The target is guanylate kinase from Actinomycetota, possibly a single domain of it.

Target sequence: MSAEPLVVVLIGPGGVGKGTIARKLVERDGHLWLSRSWTTRPRRSTEDGSEYHFVERTQFESAIDEDQFLEWAEFHGNLYGTPTPQAPEDSDVLLEIEVQGAEQILQKTPDAVVILILAPSMADLEERLRSRGDQEDHVAMRLSSTPRELAKGRELASYVVVNDELERASGEIISILEGLRLRRRNPPEKD

Starting minibinder sequence: MEKKYKVVLQDSKGKWEFLEAPKKKIKEIYEKYNPKYFAMFDEDFEPLYASKNNKEELFKLLE

Here is the predicted structure of the unmutated complex.
């Protein structure tokens, strides 16, 4: 017995904590399977490899030619893409991606649930980006894309969640998902 | 009909607001919310203004 799996898409500006939220959701919600994106960006020395499938550009391009992605985009000179999910049976799919990718997902899967993650303030977001020791030009580049990401993200999002505290924000999202799963089993009344 | 602009702001109490409004209403919105952050976009999401409290610059654009 299976309804179609939920496709849950987390979007939000860089520095907002999407990845940390995504990992927490998978820990707390046994029905979620996190799709790990491909990227041609070099792995940072601080990354353990769980954040992405890090691949060569030629490998990525071959996968494009073989239609292996639900969405892909170029971002700051690197490619990012969401592979067609290989989720376990009865799993809902969690995607952590950029706004461009979310738009592509919605074109193919109009029922996808898009959740926009917000920082408590722009000042807080800026502080988070700077506290990691990134060079000023890198921080400036991330901040320059934030306004469009917020505006476009809101247009695509079904839900908006402020990441003020990880446990609280994650709990809010889990409640959203439980409500959606209940609706799939007990559809709401007609108009 | 009047062209509408998209607005992303965070009000003085830290609440995020996402609005659409015609150009003539933007000054009123800014003054109503007294925002910590304010950004304005056209219908294609191109930023026309994005600043951390540069009211003077925004109001010049609206003239």
């Amino acid at each position: 017995m299976s309804a179609e799996p939920l496709v849950v898409v987390l979007i939000g500006p860089g520095g907002v904590g999407k990845g940390t939220i995504a990992r927490k959701l998978v820990e707390r919600d046994g029905h979620l399977w996190l799709s790990r994106s491909w990227t041609t960006r070099p792995r940072r020395s601080t990354e353990d490899g769980s954040e992405y499938h890090f691949v060569e550009r030629t490998q990525f391009e071959s996968a494009i030619d073989e239609d292996q992605f639900l969405e892909w985009a170029e971002f700051h000179g690197n490619l990012y893409g969401t592979p067609t999910p290989q989720a376990p049976e009865d799993s809902d799919v969690l995607l952590e991606i950029e706004v461009q990718g979310a738009e592509q997902i919605l074109q193919k899967t109009p029922d996808a649930v898009v959740i926009l993650i917000l920082a408590p303030s722009m000042a807080d977001l800026e502080e988070r980006l700077r506290s990691r020791g990134d060079q000023e030009d890198h921080v400036a580049m991330r901040l320059s894309s934030t306004p469009r990401e917020l505006a476009k993200g809101r247009e695509l999002a079904s839900y908006v969640v402020v990441n003020d505290e990880l446990e609280r924000a994650s709990g809010e999202i889990i409640s959203i998902l439980e409500g959606l799963r209940l609706r799939r089993r007990n559809p709401p009344e007609k108009d | 009909m009047e062209k509408k602009y998209k607005v992303v702001l965070q009000d003085s109490k830290g609440k995020w607001e996402f609005l659409e409004a015609p150009k003539k209403k933007i000054k009123e919105i800014y003054e109503k919310y007294n925002p910590k952050y304010f950004a304005m976009f056209d219908e294609d999401f191109e930023p026309l203004y994005a600043s951390k409290n540069n009211k003077e610059e925004l109001f010049k654009l609206l003239e």

Every structure here, and every gain, loss or lack of change in binding, is computed rather than measured.

## Round 1

What does Phe41→Ile, in the binder's third strand, do to binding?

Prediction: The design binds far more tightly and becomes the best so far. Phe41 lay against the target's helical residues Pro147, Arg148 and Ala151. Isoleucine keeps Pro147 and Ala151, while binder Pro47 now reaches Pro147 and Arg148. The smaller hydrophobic side chain may let the surfaces settle closer.

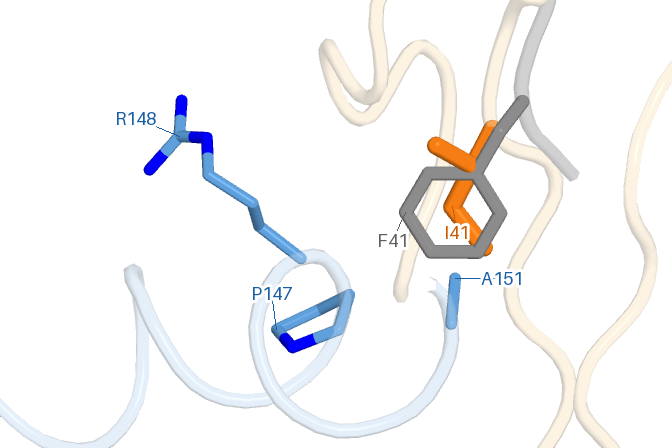
Phe41→Ile beside target Pro147, Arg148 and Ala151, with the old side chain gray, the new orange and target residues blue. Here and below, any dashes link polar atoms that lie close in one sampled model; the description keeps to bonds found in a majority of the models.

## Round 2

How do Gln10→Tyr in the first strand and Glu20→Lys in the second fare together?

Prediction: Binding is weaker, and both are dropped. Tyrosine keeps glutamine's hydrogen bond to the target's Pro120 backbone and its contact with Ser121, adding packing against Pro120. Lys20 forms a salt bridge with target Glu155, where glutamate had no lasting contact. These apparent gains do not explain the loss.

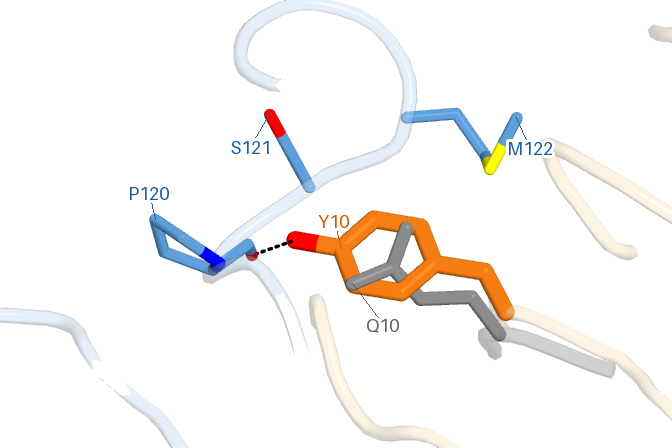
Gln10→Tyr with target Pro120, Ser121 and Met122.

## Round 3

What follows from Lys36→Glu and Tyr37→Trp, both in the third strand?

Prediction: Binding is about the same, so neither is kept. Position 36 stays off the target. Tyr37 touched only target Met122, whereas the larger tryptophan also covers Pro147 and Leu150, and binder Gln10 gains a hydrogen bond to the Met122 backbone.

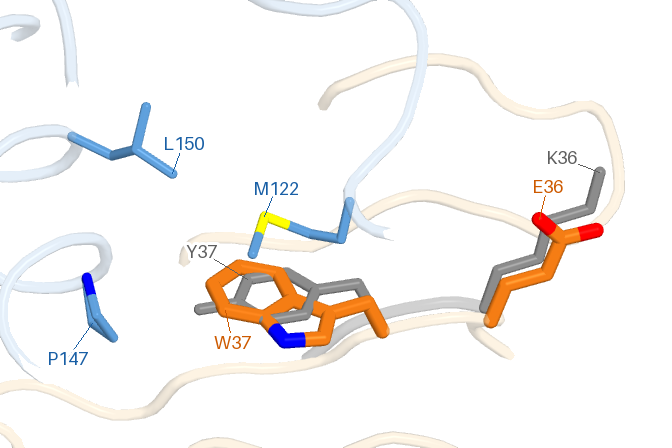
Tyr37→Trp and Lys36→Glu, with target Met122, Pro147 and Leu150.

## Round 4

What if Gln10→Tyr is paired with Ala50→His in the fourth strand?

Prediction: The pair binds more weakly and is set aside. Tyr10 again adds packing against target Pro120, and histidine rests on Pro147 as alanine did. Tyr10 is common to both weakened designs, though neither isolates it.

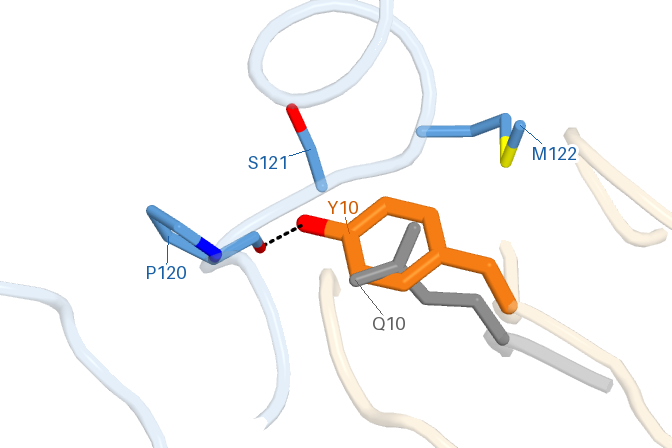
Gln10→Tyr near target Pro120, Ser121 and Met122.

## Round 5

What does Tyr37→Trp do alone?

Prediction: Binding holds level, and the best design so far stands. The indole again extends from target Met122 to Pro147 and Leu150, and binder Gln10 bonds to the Met122 backbone. Broader hydrophobic coverage is not enough here.

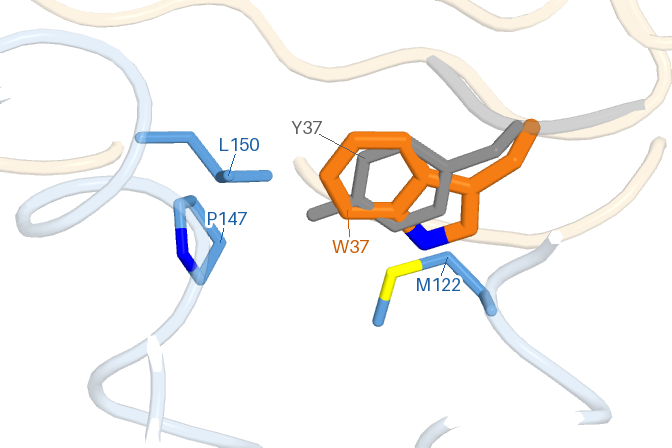
Tyr37→Trp with target Met122, Pro147 and Leu150.

## Round 6

How does the design respond to Phe18→Ser in the second strand and Glu46→Lys in a loop?

Prediction: It binds far more weakly, and both are discarded. Phe18 sat against target Leu118, Leu150 and Arg154, and Glu46 paired with Arg148. The variant has no reliable placement on the target. Losing the ring or putting a positive charge near arginine could each be responsible.

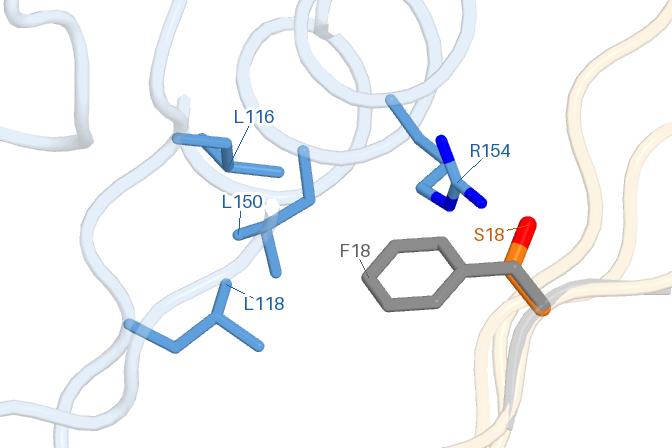
Phe18→Ser, overlaid on the earlier pose, with target Leu116, Leu118, Leu150 and Arg154.

## Round 7

What about Phe18→Val with the loop substitution Pro47→Phe?

Prediction: Binding is far weaker, and neither carries forward. The binder docks differently: Val18 meets target Ala140 and Leu143 instead of phenylalanine's partners, and Phe47 lacks proline's contacts with Pro147 and Arg148. Valine may be too small, or the new ring too bulky.

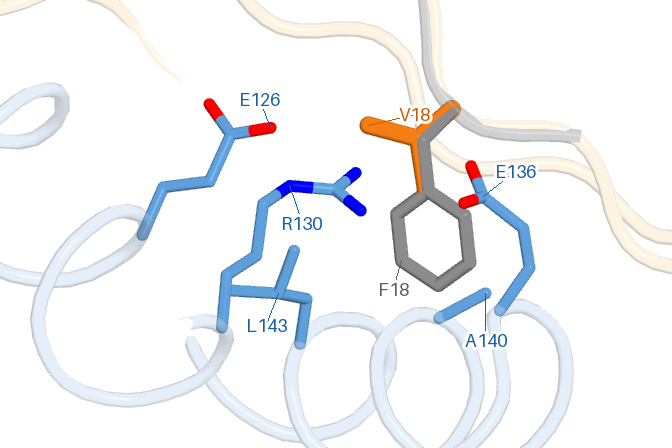
Phe18→Val, with the old binder overlaid on the new pose, near target Glu126, Arg130, Glu136, Ala140 and Leu143.

## Round 8

Does Lys52→Tyr, in the fourth strand, alter binding?

Prediction: There is no clear change, so it is not kept. In the best design so far, Lys52 has no lasting target contact. Tyrosine, offering both a ring and a hydroxyl, packs against target Met122 and hydrogen-bonds to its backbone and to Glu126. Binder Gln10 also bonds to that backbone.

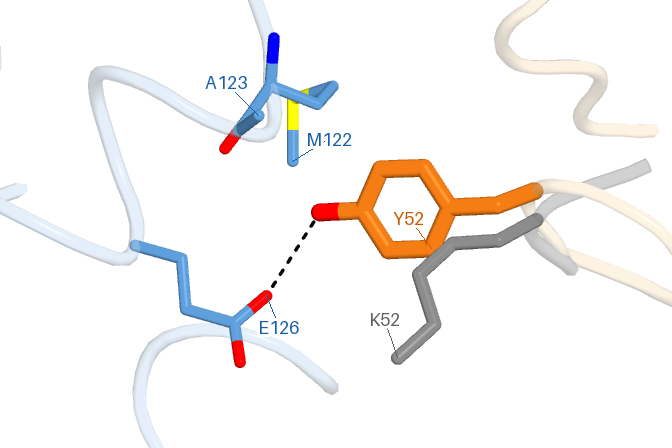
Lys52→Tyr with target Met122, Ala123 and Glu126.

## Round 9

What is the effect of Glu46→Thr?

Prediction: The design binds far more weakly, and glutamate stays. The salt bridge to target Arg148 disappears, threonine finds no partner, and the binder changes pose. The lost charge may matter, or the branched side chain may disturb the loop.

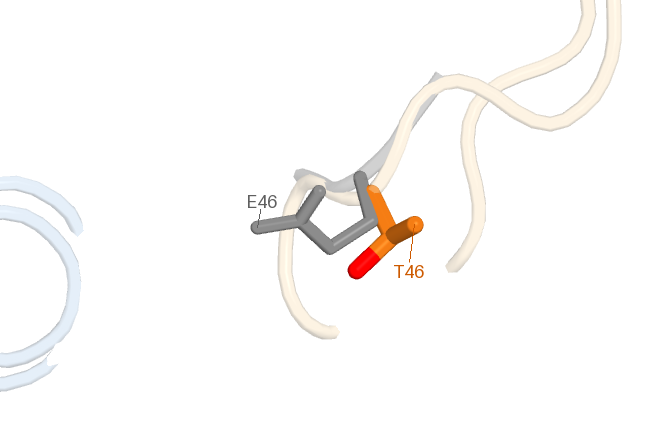
Glu46→Thr, with the old binder overlaid on the new pose and no target residue close enough to draw.

## Round 10

What happens when Tyr37→Trp and Lys52→Tyr are combined?

Prediction: The design binds more tightly, and both carry forward in the new best so far. Trp37 spans target Met122, Pro147 and Leu150, while Tyr52 packs against Met122 and bonds to its backbone and Glu126. Binder Gln10 also bonds to the Met122 backbone, and Lys6 gains contact with target Ala151. Each substitution was neutral alone, so the rings may reinforce one another around Met122.

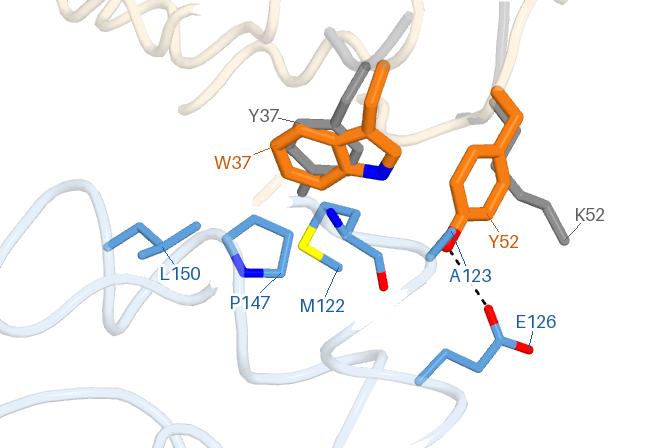
Tyr37→Trp and Lys52→Tyr with target Met122, Ala123, Glu126, Pro147 and Leu150.

## Round 11

How does Ile41→Lys fare?

Prediction: Binding becomes far weaker, so isoleucine remains. Lysine keeps target Pro147 but trades Ala151 for Arg148. The binder's loop loses the Phe45 backbone hydrogen bond and Glu46 salt bridge to Arg148, and Pro47 leaves Pro147. A positive charge probably suits this nonpolar spot beside arginine poorly.

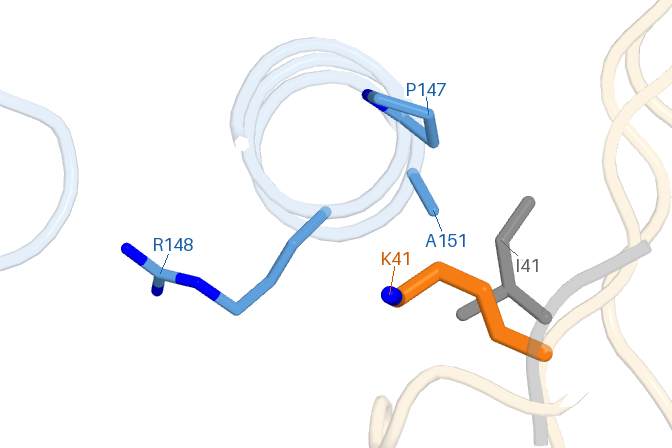
Ile41→Lys with target Pro147, Arg148 and Ala151.

## Round 12

What does Ala50→His do by itself?

Prediction: Binding barely moves, and alanine stays. Histidine rests against target Pro147, which alanine now only grazes. This tolerance points toward Tyr10 as the cost in round 4, although the background has changed.

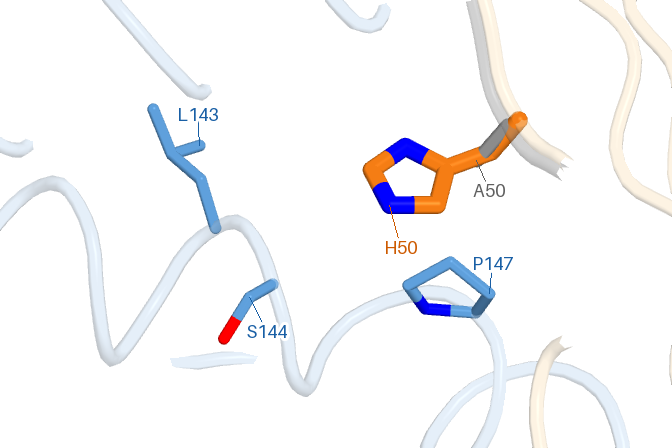
Ala50→His with target Leu143, Ser144 and Pro147.

## Round 13

What comes of Pro47→Val?

Prediction: Binding is comparable, and proline is retained. Valine keeps the contacts with target Pro147 and Arg148. Binder Phe45 swaps its backbone hydrogen bond to Arg148 for packing, and the salt bridges from binder Lys6 to Glu155 and Glu46 to Arg148 vanish. Those polar links appear dispensable here.

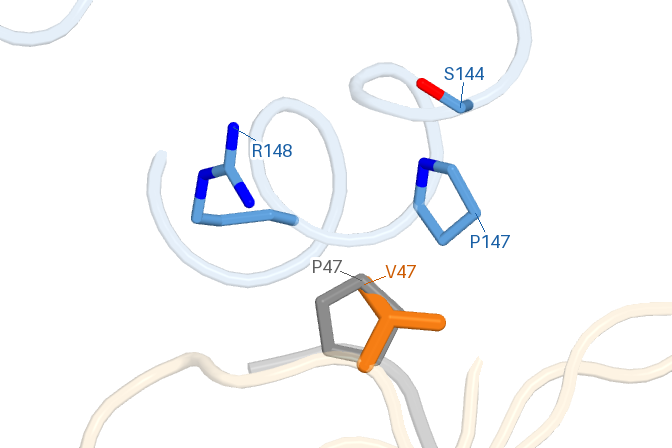
Pro47→Val with target Ser144, Pro147 and Arg148.

## Round 14

Does Lys15→Glu, in the second strand, matter?

Prediction: Binding is essentially unchanged, and the substitution is not adopted. Neither side chain holds a target contact, which probably explains why reversing the charge does so little.

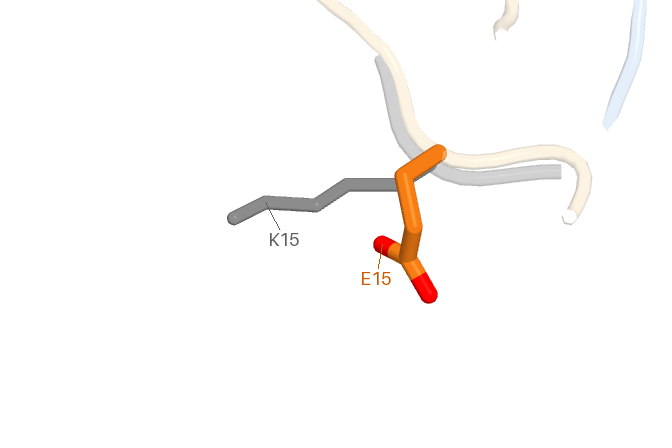
Lys15→Glu, with no target residue close enough to draw.

## Round 15

How do Lys6→Tyr, in the first strand, and Phe18→Trp perform together?

Prediction: They bind more weakly, and both are dropped. Tyr6 still touches target Ala151 but replaces the Glu155 salt bridge with packing. Trp18 keeps Leu118 and Arg154, exchanging packing against Leu150 for a hydrogen bond to its backbone. Either exchange could be the cost.

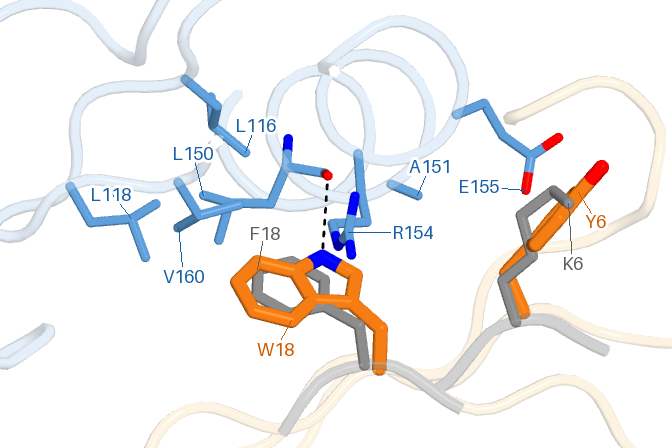
Phe18→Trp and Lys6→Tyr with target Leu116, Leu118, Leu150, Ala151, Arg154, Glu155 and Val160.

## Round 16

What results from Glu46→Asn with Pro47→Val?

Prediction: Binding stays about level, and neither is kept. Asparagine gives up the salt bridge to target Arg148, while Val47 preserves proline's contacts and binder Phe45 gains packing against Arg148. The lost charge alone therefore seems unlikely to explain round 9.

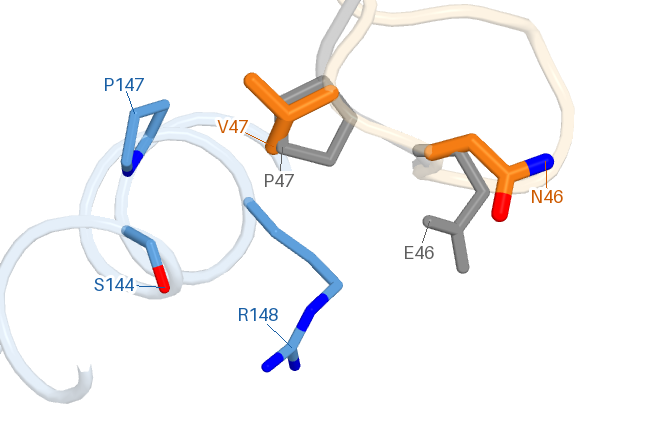
Pro47→Val and Glu46→Asn with target Ser144, Pro147 and Arg148.

## Round 17

What do Gln10→Tyr and Tyr52→Leu do together?

Prediction: Binding weakens, and the best design so far stands. Tyr10 keeps the hydrogen bond to the target's Pro120 backbone but loses the one to Met122. Leu52 only brushes Met122 and Glu126, without tyrosine's hydrogen bonds. Binder Phe18 gains target Leu116, which apparently cannot offset the looser hold around Met122.

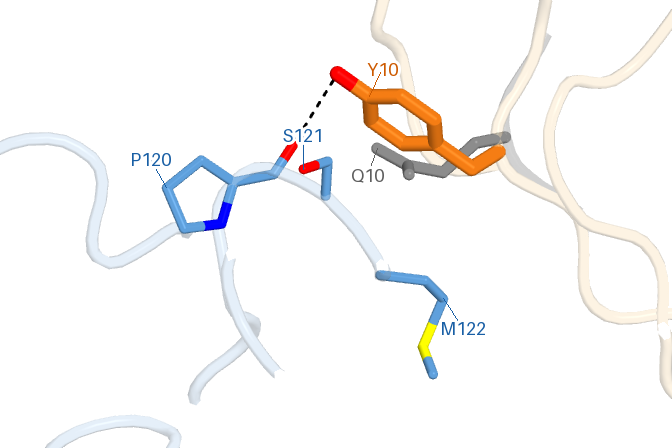
Gln10→Tyr beside target Pro120, Ser121 and Met122.

## Round 18

How does the loop substitution Phe45→Val fare?

Prediction: The design binds more weakly, so phenylalanine stays. Its ring covered target Ala151, Lys152 and Glu155, and its backbone bonded to Arg148, which valine scarcely reaches. Binder Ile41 loses Ala151, Glu46 and Pro47 lose Arg148, and binder Glu43 approaches the like-charged Glu155. The ring probably seats the whole loop.

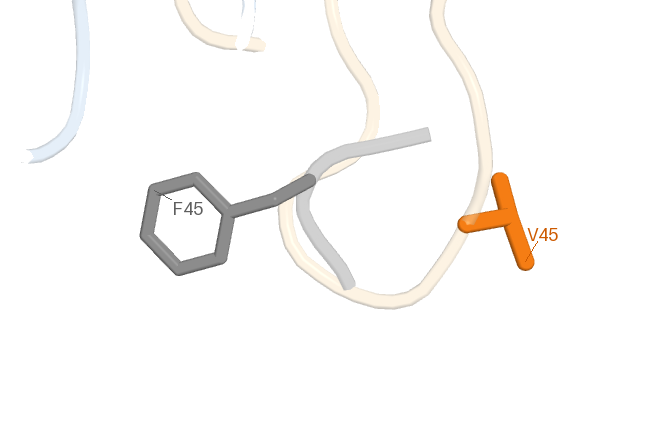
Phe45→Val, with the old binder overlaid on the new pose and no target residue close enough to draw.

## The final design

The best overall comes from round 10. It carries Phe41→Ile, Tyr37→Trp and Lys52→Tyr, and is predicted to bind far more tightly than the start.

Final sequence: MEKKYKVVLQDSKGKWEFLEAPKKKIKEIYEKYNPKWFAMIDEDFEPLYASYNNKEELFKLLE

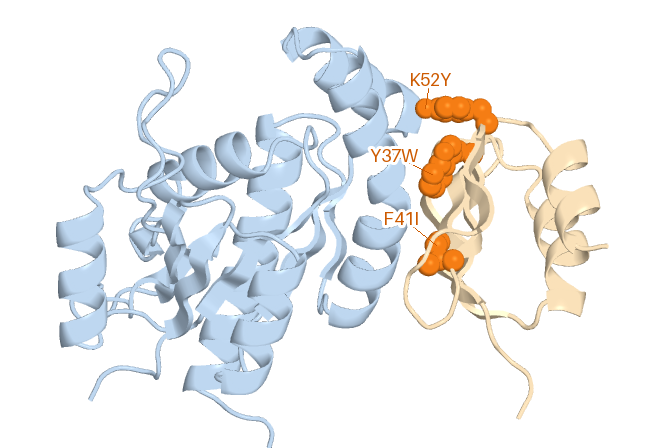
The final complex, with the target pale blue, the binder pale orange and the changed side chains as orange spheres.

## What this target wants

The predictions favor hydrophobic coverage of target Leu118, Met122, Pro147, Leu150 and Ala151. On the binder, that means compact, nonpolar Ile41, aromatic Phe45, and Trp37 together with Tyr52, which adds hydrogen bonds. Val8 and Trp16 contribute packing but are untested. Gln10 and Phe18 look best retained, though they change only alongside other substitutions.

The predictions argue against lysine at binder position 41, valine at 45, threonine at 46 and, less certainly, tyrosine at 10, small residues at 18 or lysine at 46. They tolerate Glu15, Val47 and His50. Glu46 is the safer choice opposite target Arg148, although asparagine is accepted alongside Val47. Added contacts alone do not guarantee tighter predicted binding.